Q: What surface of the target does this nanobody cover?

A: The target is a CdiI C-terminal domain-containing protein from Gammaproteobacteria. The binder lies across strands bearing exposed hydrophobic side chains, bordered by a helix and loops rich in acidic residues.

Q: Here is the target sequence: MYKFNLTENGMGSIQIDDFKEFFESDLSYWSKEMYEAHWLKASEEVEAGNSVSFITSITEPDSSNFIRSWSCYSINGELIFQERILFLDDLESSFNLKEPHKNIESYESVSEDGDKISEWLTRA

And here is the starting binder: EVQLVESGGGQVETGGSLRLSCQASGSLDNYKRFAWFRQRPGKEREFVATIRIVDSYITYGSSVKGRFTISRDNAKSTVYLQMNSLKPEDTAVYYCYAKLGTRESWGQGTQVTVSS

Modelled complex:
Amino acid sequence: MYKFNLTENGMGSIQIDDFKEFFESDLSYWSKEMYEAHWLKASEEVEAGNSVSFITSITEPDSSNFIRSWSCYSINGELIFQERILFLDDLESSFNLKEPHKNIESYESVSEDGDKISEWLTRA
Amino acid sequence: EVQLVESGGGQVETGGSLRLSCQASGSLDNYKRFAWFRQRPGKEREFVATIRIVDSYITYGSSVKGRFTISRDNAKSTVYLQMNSLKPEDTAVYYCYAKLGTRESWGQGTQVTVSS
Repeated sequence: MYKFNLTENGMGSIQIDDFKEFFESDLSYWSKEMYEAHWLKASEEVEAGNSVSFITSITEPDSSNFIRSWSCYSINGELIFQERILFLDDLESSFNLKEPHKNIESYESVSEDGDKISEWLTRA
Repeated sequence: EVQLVESGGGQVETGGSLRLSCQASGSLDNYKRFAWFRQRPGKEREFVATIRIVDSYITYGSSVKGRFTISRDNAKSTVYLQMNSLKPEDTAVYYCYAKLGTRESWGQGTQVTVSS
């Protein structure tokens, strides 16, 4: 079980089973309603078995260089969450504004030097 | 293990300049990216500048473009942020960020205070 919430002043939270973490969403580009619509669409894609990015903070992509997100990887009936900063010039293609949930990096459970990457699991 | 050590912060008057340094463990060429972020009082960390190492592609946040310059010195394993024409709104803790593969690392931060 997972859930995203956002208040009118941009204080957000993610809950994954018993784990809860807070974040701030920049409201200068996306409104609260736009974040919530994105999270609803991203959740529909997760239910369809797709891995998605849950964007938690974004500013205008043409003048911005990064977004903040919780990546959700759908693997073998489990959902694996990792918090990421995604730099837009690291994408192989342009930032997908029409389908923001598709702006996701490949899954890794350990870094190149062998250190474990923080992640949280729940059932799909 | 990635280690990042910032230095060069301090107090300066409006219109002044400072240069921040971020010394990284190992060769800079092993990294995918370096960036500077800052955190103003009561605000979330915000993007300042970034350099992609493979091709030295550089971008800036809109509030600092034209005033700040990111650069690197491979021989010293150091990334710099030259800050010119400083304003009181530039007062913040400045953080160095590095990406090695997918691993994200942050420095401890260095305080910059711009007085009017």

How should I read the results?

A: Every structure and outcome here is a model's prediction, plausible but unverified by measurement. Each round alters the baseline, the best binder so far. Numbering is sequential along each chain, not an antibody scheme.

Q: Does Thr59Asn in CDR2 make the binder stick better?

A: No, predicted binding stays roughly where it was. Threonine hydrogen-bonds to target Asn65, whereas asparagine simply rests against it, suggesting that the bond matters little. The baseline keeps Thr59.

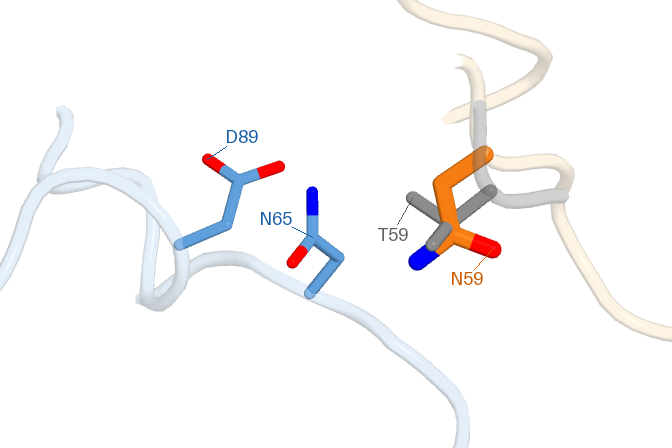
Thr59Asn near target Asn65 and Asp89, with the old side chain gray, the new one orange and target residues blue. Dashes in these pictures mark polar contacts in a single prediction; the text counts only contacts that most of the models share.

Q: How would you classify Arg103Lys in CDR3?

A: Affinity-enhancing, in the model. Lysine still touches target Asp115 but loses arginine's salt bridge to it, so the contacts don't explain the gain. This becomes the baseline.

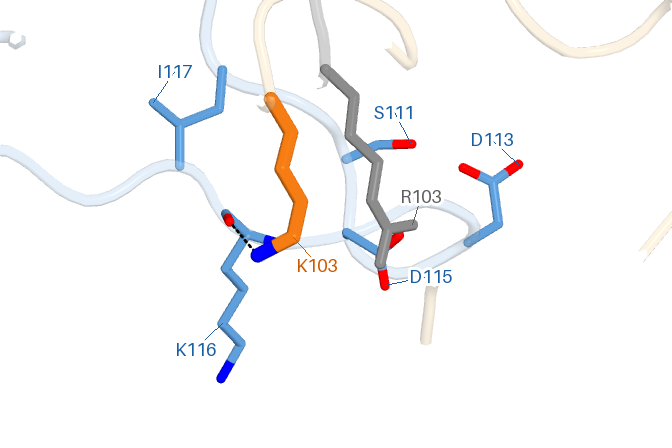
Arg103Lys near target Asp113, Asp115 and Lys116.

Q: If the baseline acquires Tyr97Arg and Leu100Phe in CDR3, which way does binding move?

A: Sharply downward, by prediction. Tyr97 lies against target Ile85 and Phe87, while Leu100 has no steady contact, and the variant cannot be placed reliably. A charge on that hydrophobic patch may be costly, but neither substitution is isolated. Both are dropped.

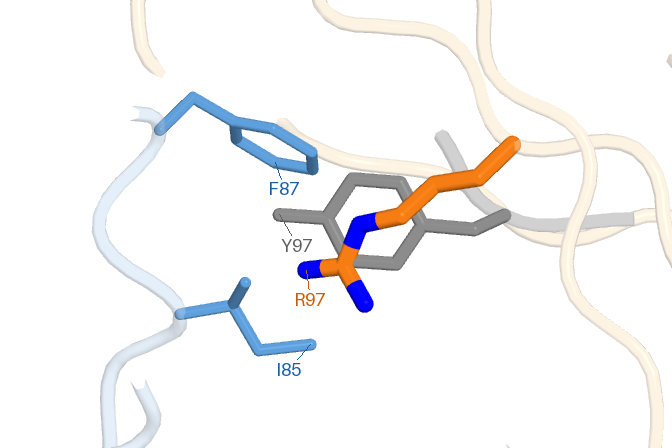
Tyr97Arg near target Ile85 and Phe87.

Q: Do Lys103Arg and Glu104Gln together improve binding?

A: Yes, predicted binding improves greatly, making this the baseline. Gln104 keeps glutamate's contact with target Arg84 and hydrogen bond to the Ile85 backbone, and adds one to the Glu83 backbone. The binder shifts, and its residue 103 moves from target Asp115 to Glu108. Binder Lys99 gains a salt bridge to target Asp90, while binder Arg52 and Tyr57 each lose a contact with target Asp89.

Since Arg103 is restored, only Gln104 differs from the start, so it earns the credit. Its amide can donate hydrogen bonds, unlike a carboxylate, and shedding a negative charge probably suits this acidic surface.

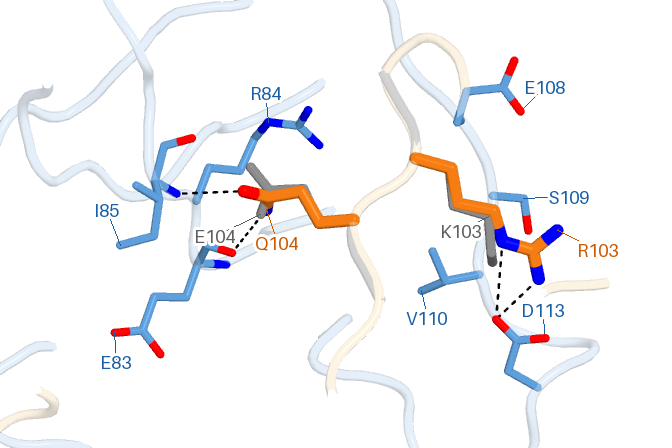
Lys103Arg and Glu104Gln near target Glu83, Arg84, Ile85 and Glu108, with the old binder laid onto the new pose.

Q: How do you classify Lys32Ile with Arg33Leu in CDR1?

A: Strongly affinity-reducing, as modelled. Lys32 touches target Asp90, and Arg33 lies on target Phe87 while forming salt bridges to Asp89 and Asp90. With both replaced, no dependable arrangement emerges, plausibly because hydrophobic side chains cannot pair with those acids. The baseline stands.

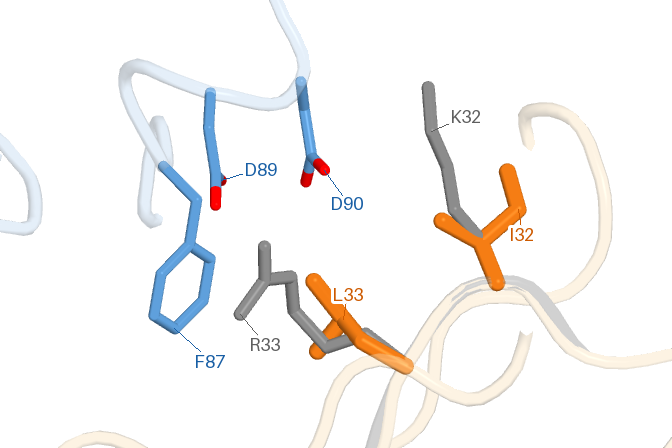
Lys32Ile and Arg33Leu, overlaid on the earlier pose, near target Phe87, Asp89 and Asp90.

Q: Where would Tyr57Asp in CDR2 take binding?

A: Probably nowhere; the prediction stays flat. Tyrosine now only grazes target Asp89, and aspartate puts a like charge nearby without evident cost, perhaps because the position is peripheral. Tyr57 stays.

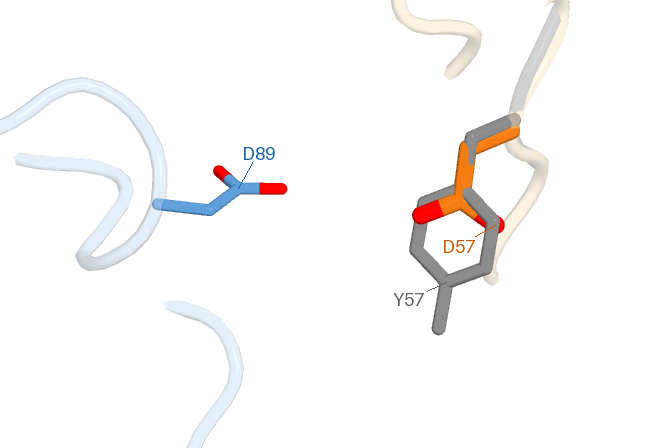
Tyr57Asp near target Asp89.

Q: Does Arg33Ser with Arg52Leu help the binder stick?

A: No, predicted binding is far worse, and the model cannot settle on a placement. The pair removes Arg33's salt bridges and the one from Arg52, in CDR2, to target Asp89. That probably leaves the acidic helix short of partners, though the blame cannot be divided. Both arginines stay.

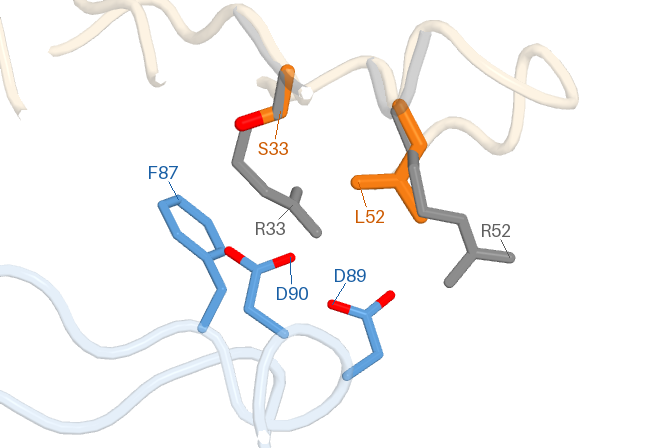
Arg33Ser and Arg52Leu, overlaid on the earlier pose, near target Phe87, Asp89 and Asp90.

Q: Is Thr50Ser in CDR2 enhancing, reducing or neutral?

A: Neutral, by prediction. Both side chains touch target Phe87, so threonine's methyl group seems dispensable. The backbone of binder Arg103 gains a hydrogen bond to target Glu108 without clear benefit, and Thr50 remains.

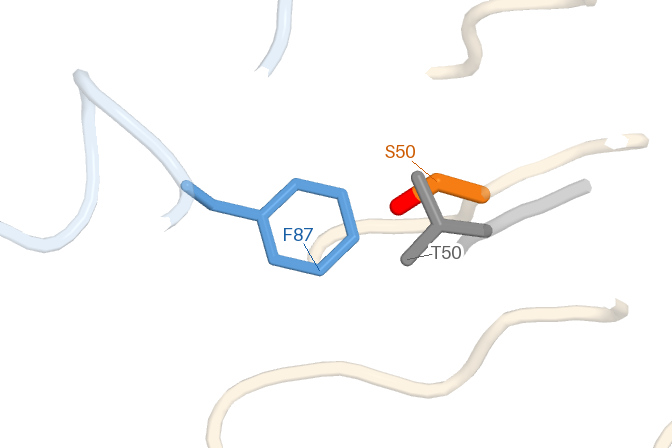
Thr50Ser near target Phe87.

Q: Suppose the baseline acquires Gln104Met. Which way does binding go?

A: Steeply downward, the model predicts, with no trustworthy bound structure. Methionine is similar in size to glutamine but cannot reproduce its hydrogen bonds to the target backbone at Glu83 and Ile85, which likely explains the loss. Gln104 stays.

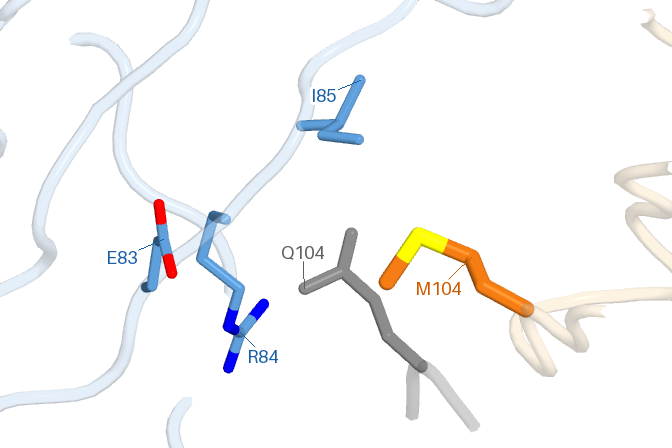
Gln104Met near target Glu83, Arg84 and Ile85.

Q: Do Arg33Asn and Tyr97Glu strengthen binding?

A: No, computed binding is much weaker, and the binder's position becomes uncertain. Asparagine lacks the charge to pair with target Asp89 and Asp90, while glutamate replaces a ring that covers target Ile85 and Phe87. Either could be responsible, and neither is kept.

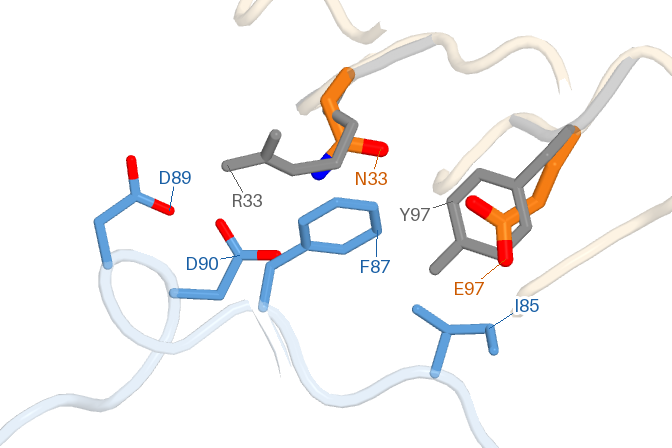
Arg33Asn and Tyr97Glu, overlaid on the earlier pose, near target Ile85, Phe87, Asp89 and Asp90.

Q: Which class fits Arg33Val with Arg103Gln?

A: Strongly affinity-reducing, in the prediction, with no convincing complex. In the baseline, Arg33 pairs with the target's helix aspartates and Arg103 touches target Glu108. Removing two positive charges probably weakens attraction to this surface, but their shares are unknown. The baseline holds.

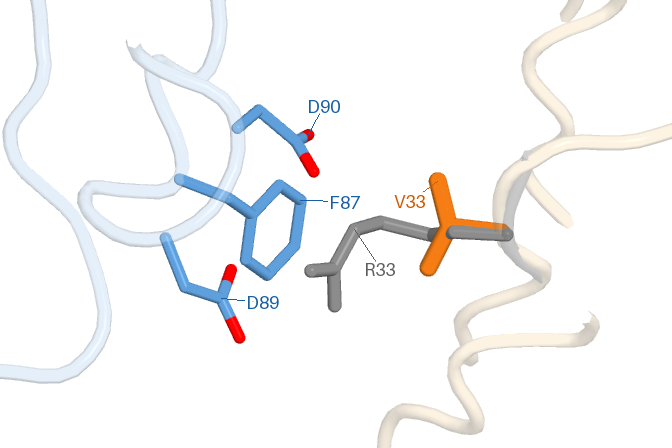
Arg33Val, overlaid on the earlier pose, near target Phe87, Asp89 and Asp90.

Q: Which direction would binding take with Tyr97Asp alone?

A: Far downward, as computed, and the binder finds no reliable seat. A short, charged side chain seems a poor replacement for an aromatic ring against target Ile85 and Phe87. Tyr97 is retained.

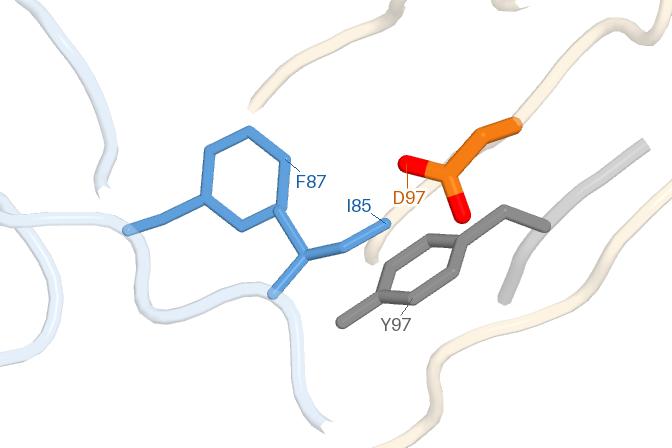
Tyr97Asp near target Ile85 and Phe87.

Q: Does Arg33Asp alone make it stick better?

A: No, predicted binding is far worse, with the docking unresolved. Aspartate would face likely repulsion from target Asp89 and Asp90, where arginine forms salt bridges, and offers less surface to target Phe87. Arg33 evidently matters in its own right, and it stays.

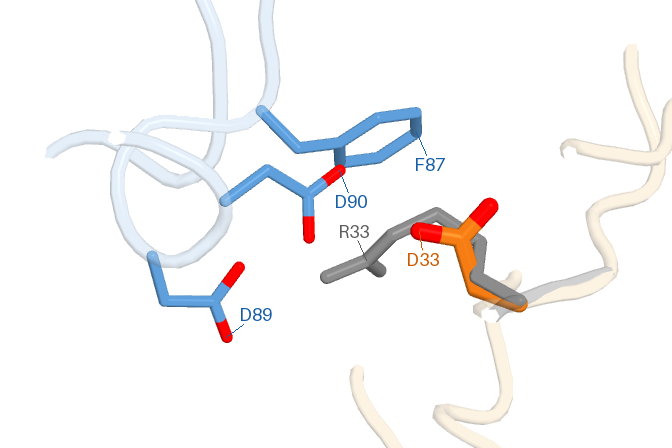
Arg33Asp, overlaid on the earlier pose, near target Phe87, Asp89 and Asp90.

Q: How would you classify Lys99Arg in CDR3?

A: Affinity-enhancing, by prediction, and it joins the baseline. Arginine keeps the salt bridge to target Glu105 and remains near target Arg84, but touches target Asp90 without lysine's salt bridge. Elsewhere, binder Val2 gains a backbone hydrogen bond to target Asp113, and binder Glu44 and Arg103 meet target Glu24 and Val110, respectively. Binder Gln104 loses its bond to target Glu83. The benefit may come from these scattered adjustments.

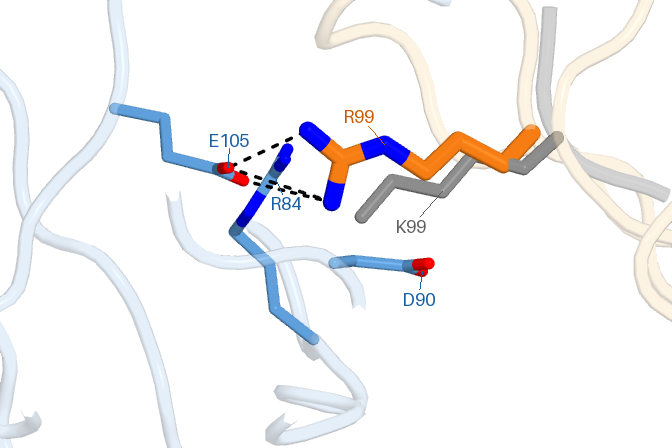
Lys99Arg near target Arg84, Asp90 and Glu105.

Q: If Ser105Gly is added in CDR3, where does binding go?

A: Sharply downward, in the model. Glycine loses serine's hydrogen bond to target Asp113. Binder Val2 and Arg103 also lose their links to that aspartate, and Arg103 its bond to the target Ser109 backbone. Serine may organize this network, which flexible glycine could loosen. Ser105 stays.

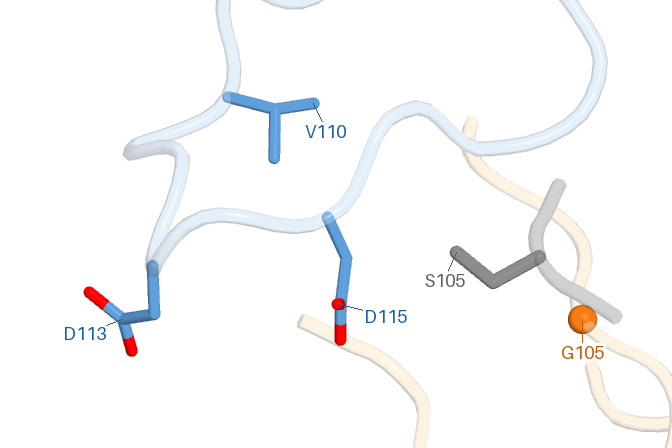
Ser105Gly near target Val110, Asp113 and Asp115.

Q: Does Gln104Arg improve binding?

A: No, binding is expected to be far worse, and no credible placement results. Glutamine lies against target Arg84 and bonds to the Ile85 backbone. Arginine would bring bulk and like charge to that spot, a likely mismatch even on an acidic target. The baseline is unchanged.

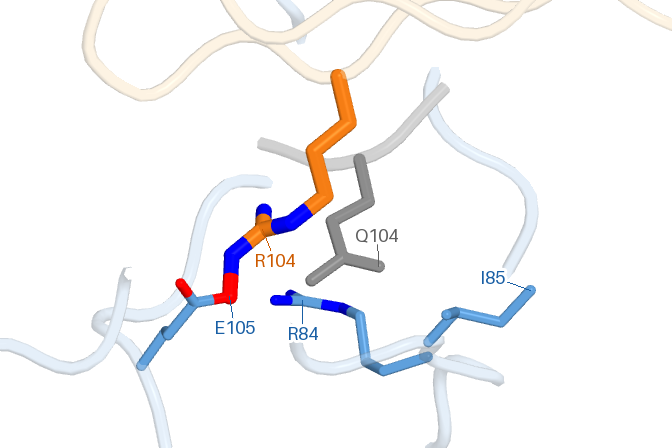
Gln104Arg near target Arg84, Ile85 and Glu105.

Q: Is Tyr57Ile with Arg103Tyr enhancing, reducing or neutral?

A: Strongly affinity-reducing, as computed. Ile57 gives up a marginal contact with target Asp89. Tyr103 rests on target Val110 and Ile117 but lacks arginine's contact with Glu108, hydrogen bond to the Ser109 backbone and salt bridge to Asp113. Those polar losses seem the likelier cause, though the pair leaves that unproven. Neither is kept.

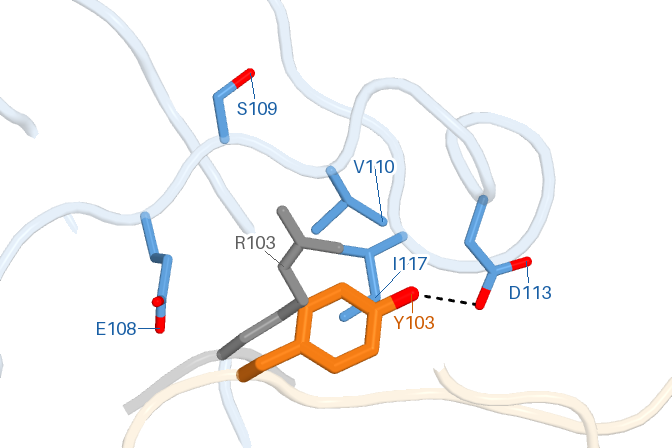
Arg103Tyr near target Glu108, Ser109, Val110, Asp113 and Ile117.

Q: Which way would Tyr97Met move binding?

A: A long way down, the model predicts. Methionine keeps contact with target Phe87 but loses Ile85, and other CDR3 contacts rearrange. Hydrophobicity alone appears insufficient, perhaps because it takes a broad ring to span both residues. Tyr97 stays.

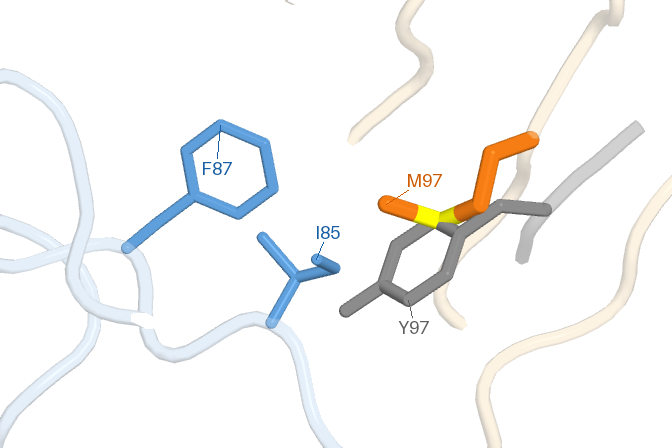
Tyr97Met near target Ile85 and Phe87.

Q: Which design is best overall?

A: The one carrying Lys99Arg and Glu104Gln, predicted to bind far better than the start, with a confidently modelled interface: EVQLVESGGGQVETGGSLRLSCQASGSLDNYKRFAWFRQRPGKEREFVATIRIVDSYITYGSSVKGRFTISRDNAKSTVYLQMNSLKPEDTAVYYCYARLGTRQSWGQGTQVTVSS

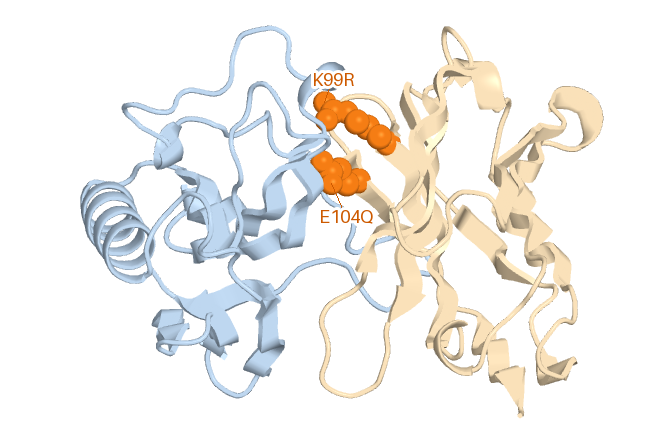
The whole final complex, with the target pale blue, the binder pale orange, and the Lys99Arg and Glu104Gln side chains as orange spheres.

Q: What does this target want from a binder?

A: The predictions favor an aromatic center with positive charges around it. Binder Tyr97, alongside framework Phe37, Phe47 and Trp106, covers the patch formed by target Phe66, Ile85 and Phe87. Binder Arg33 and Arg52 meet the target's helix aspartates, while binder Arg99 and Arg103 pair with target Glu105 and Asp113, respectively. Neutral hydrogen-bonding side chains are favored at binder positions 104 and 105: glutamine for the target's strand backbone and serine for its Asp113.

Binder positions 50, 57 and 59 tolerate the single substitutions tried. The predictions disfavor replacing Tyr97 with a charged residue or methionine, putting glutamate, methionine or arginine at 104, and putting glycine at 105. Every variant lacking Arg33 or a positive charge at 103 also fares badly, although most of those carry a second substitution.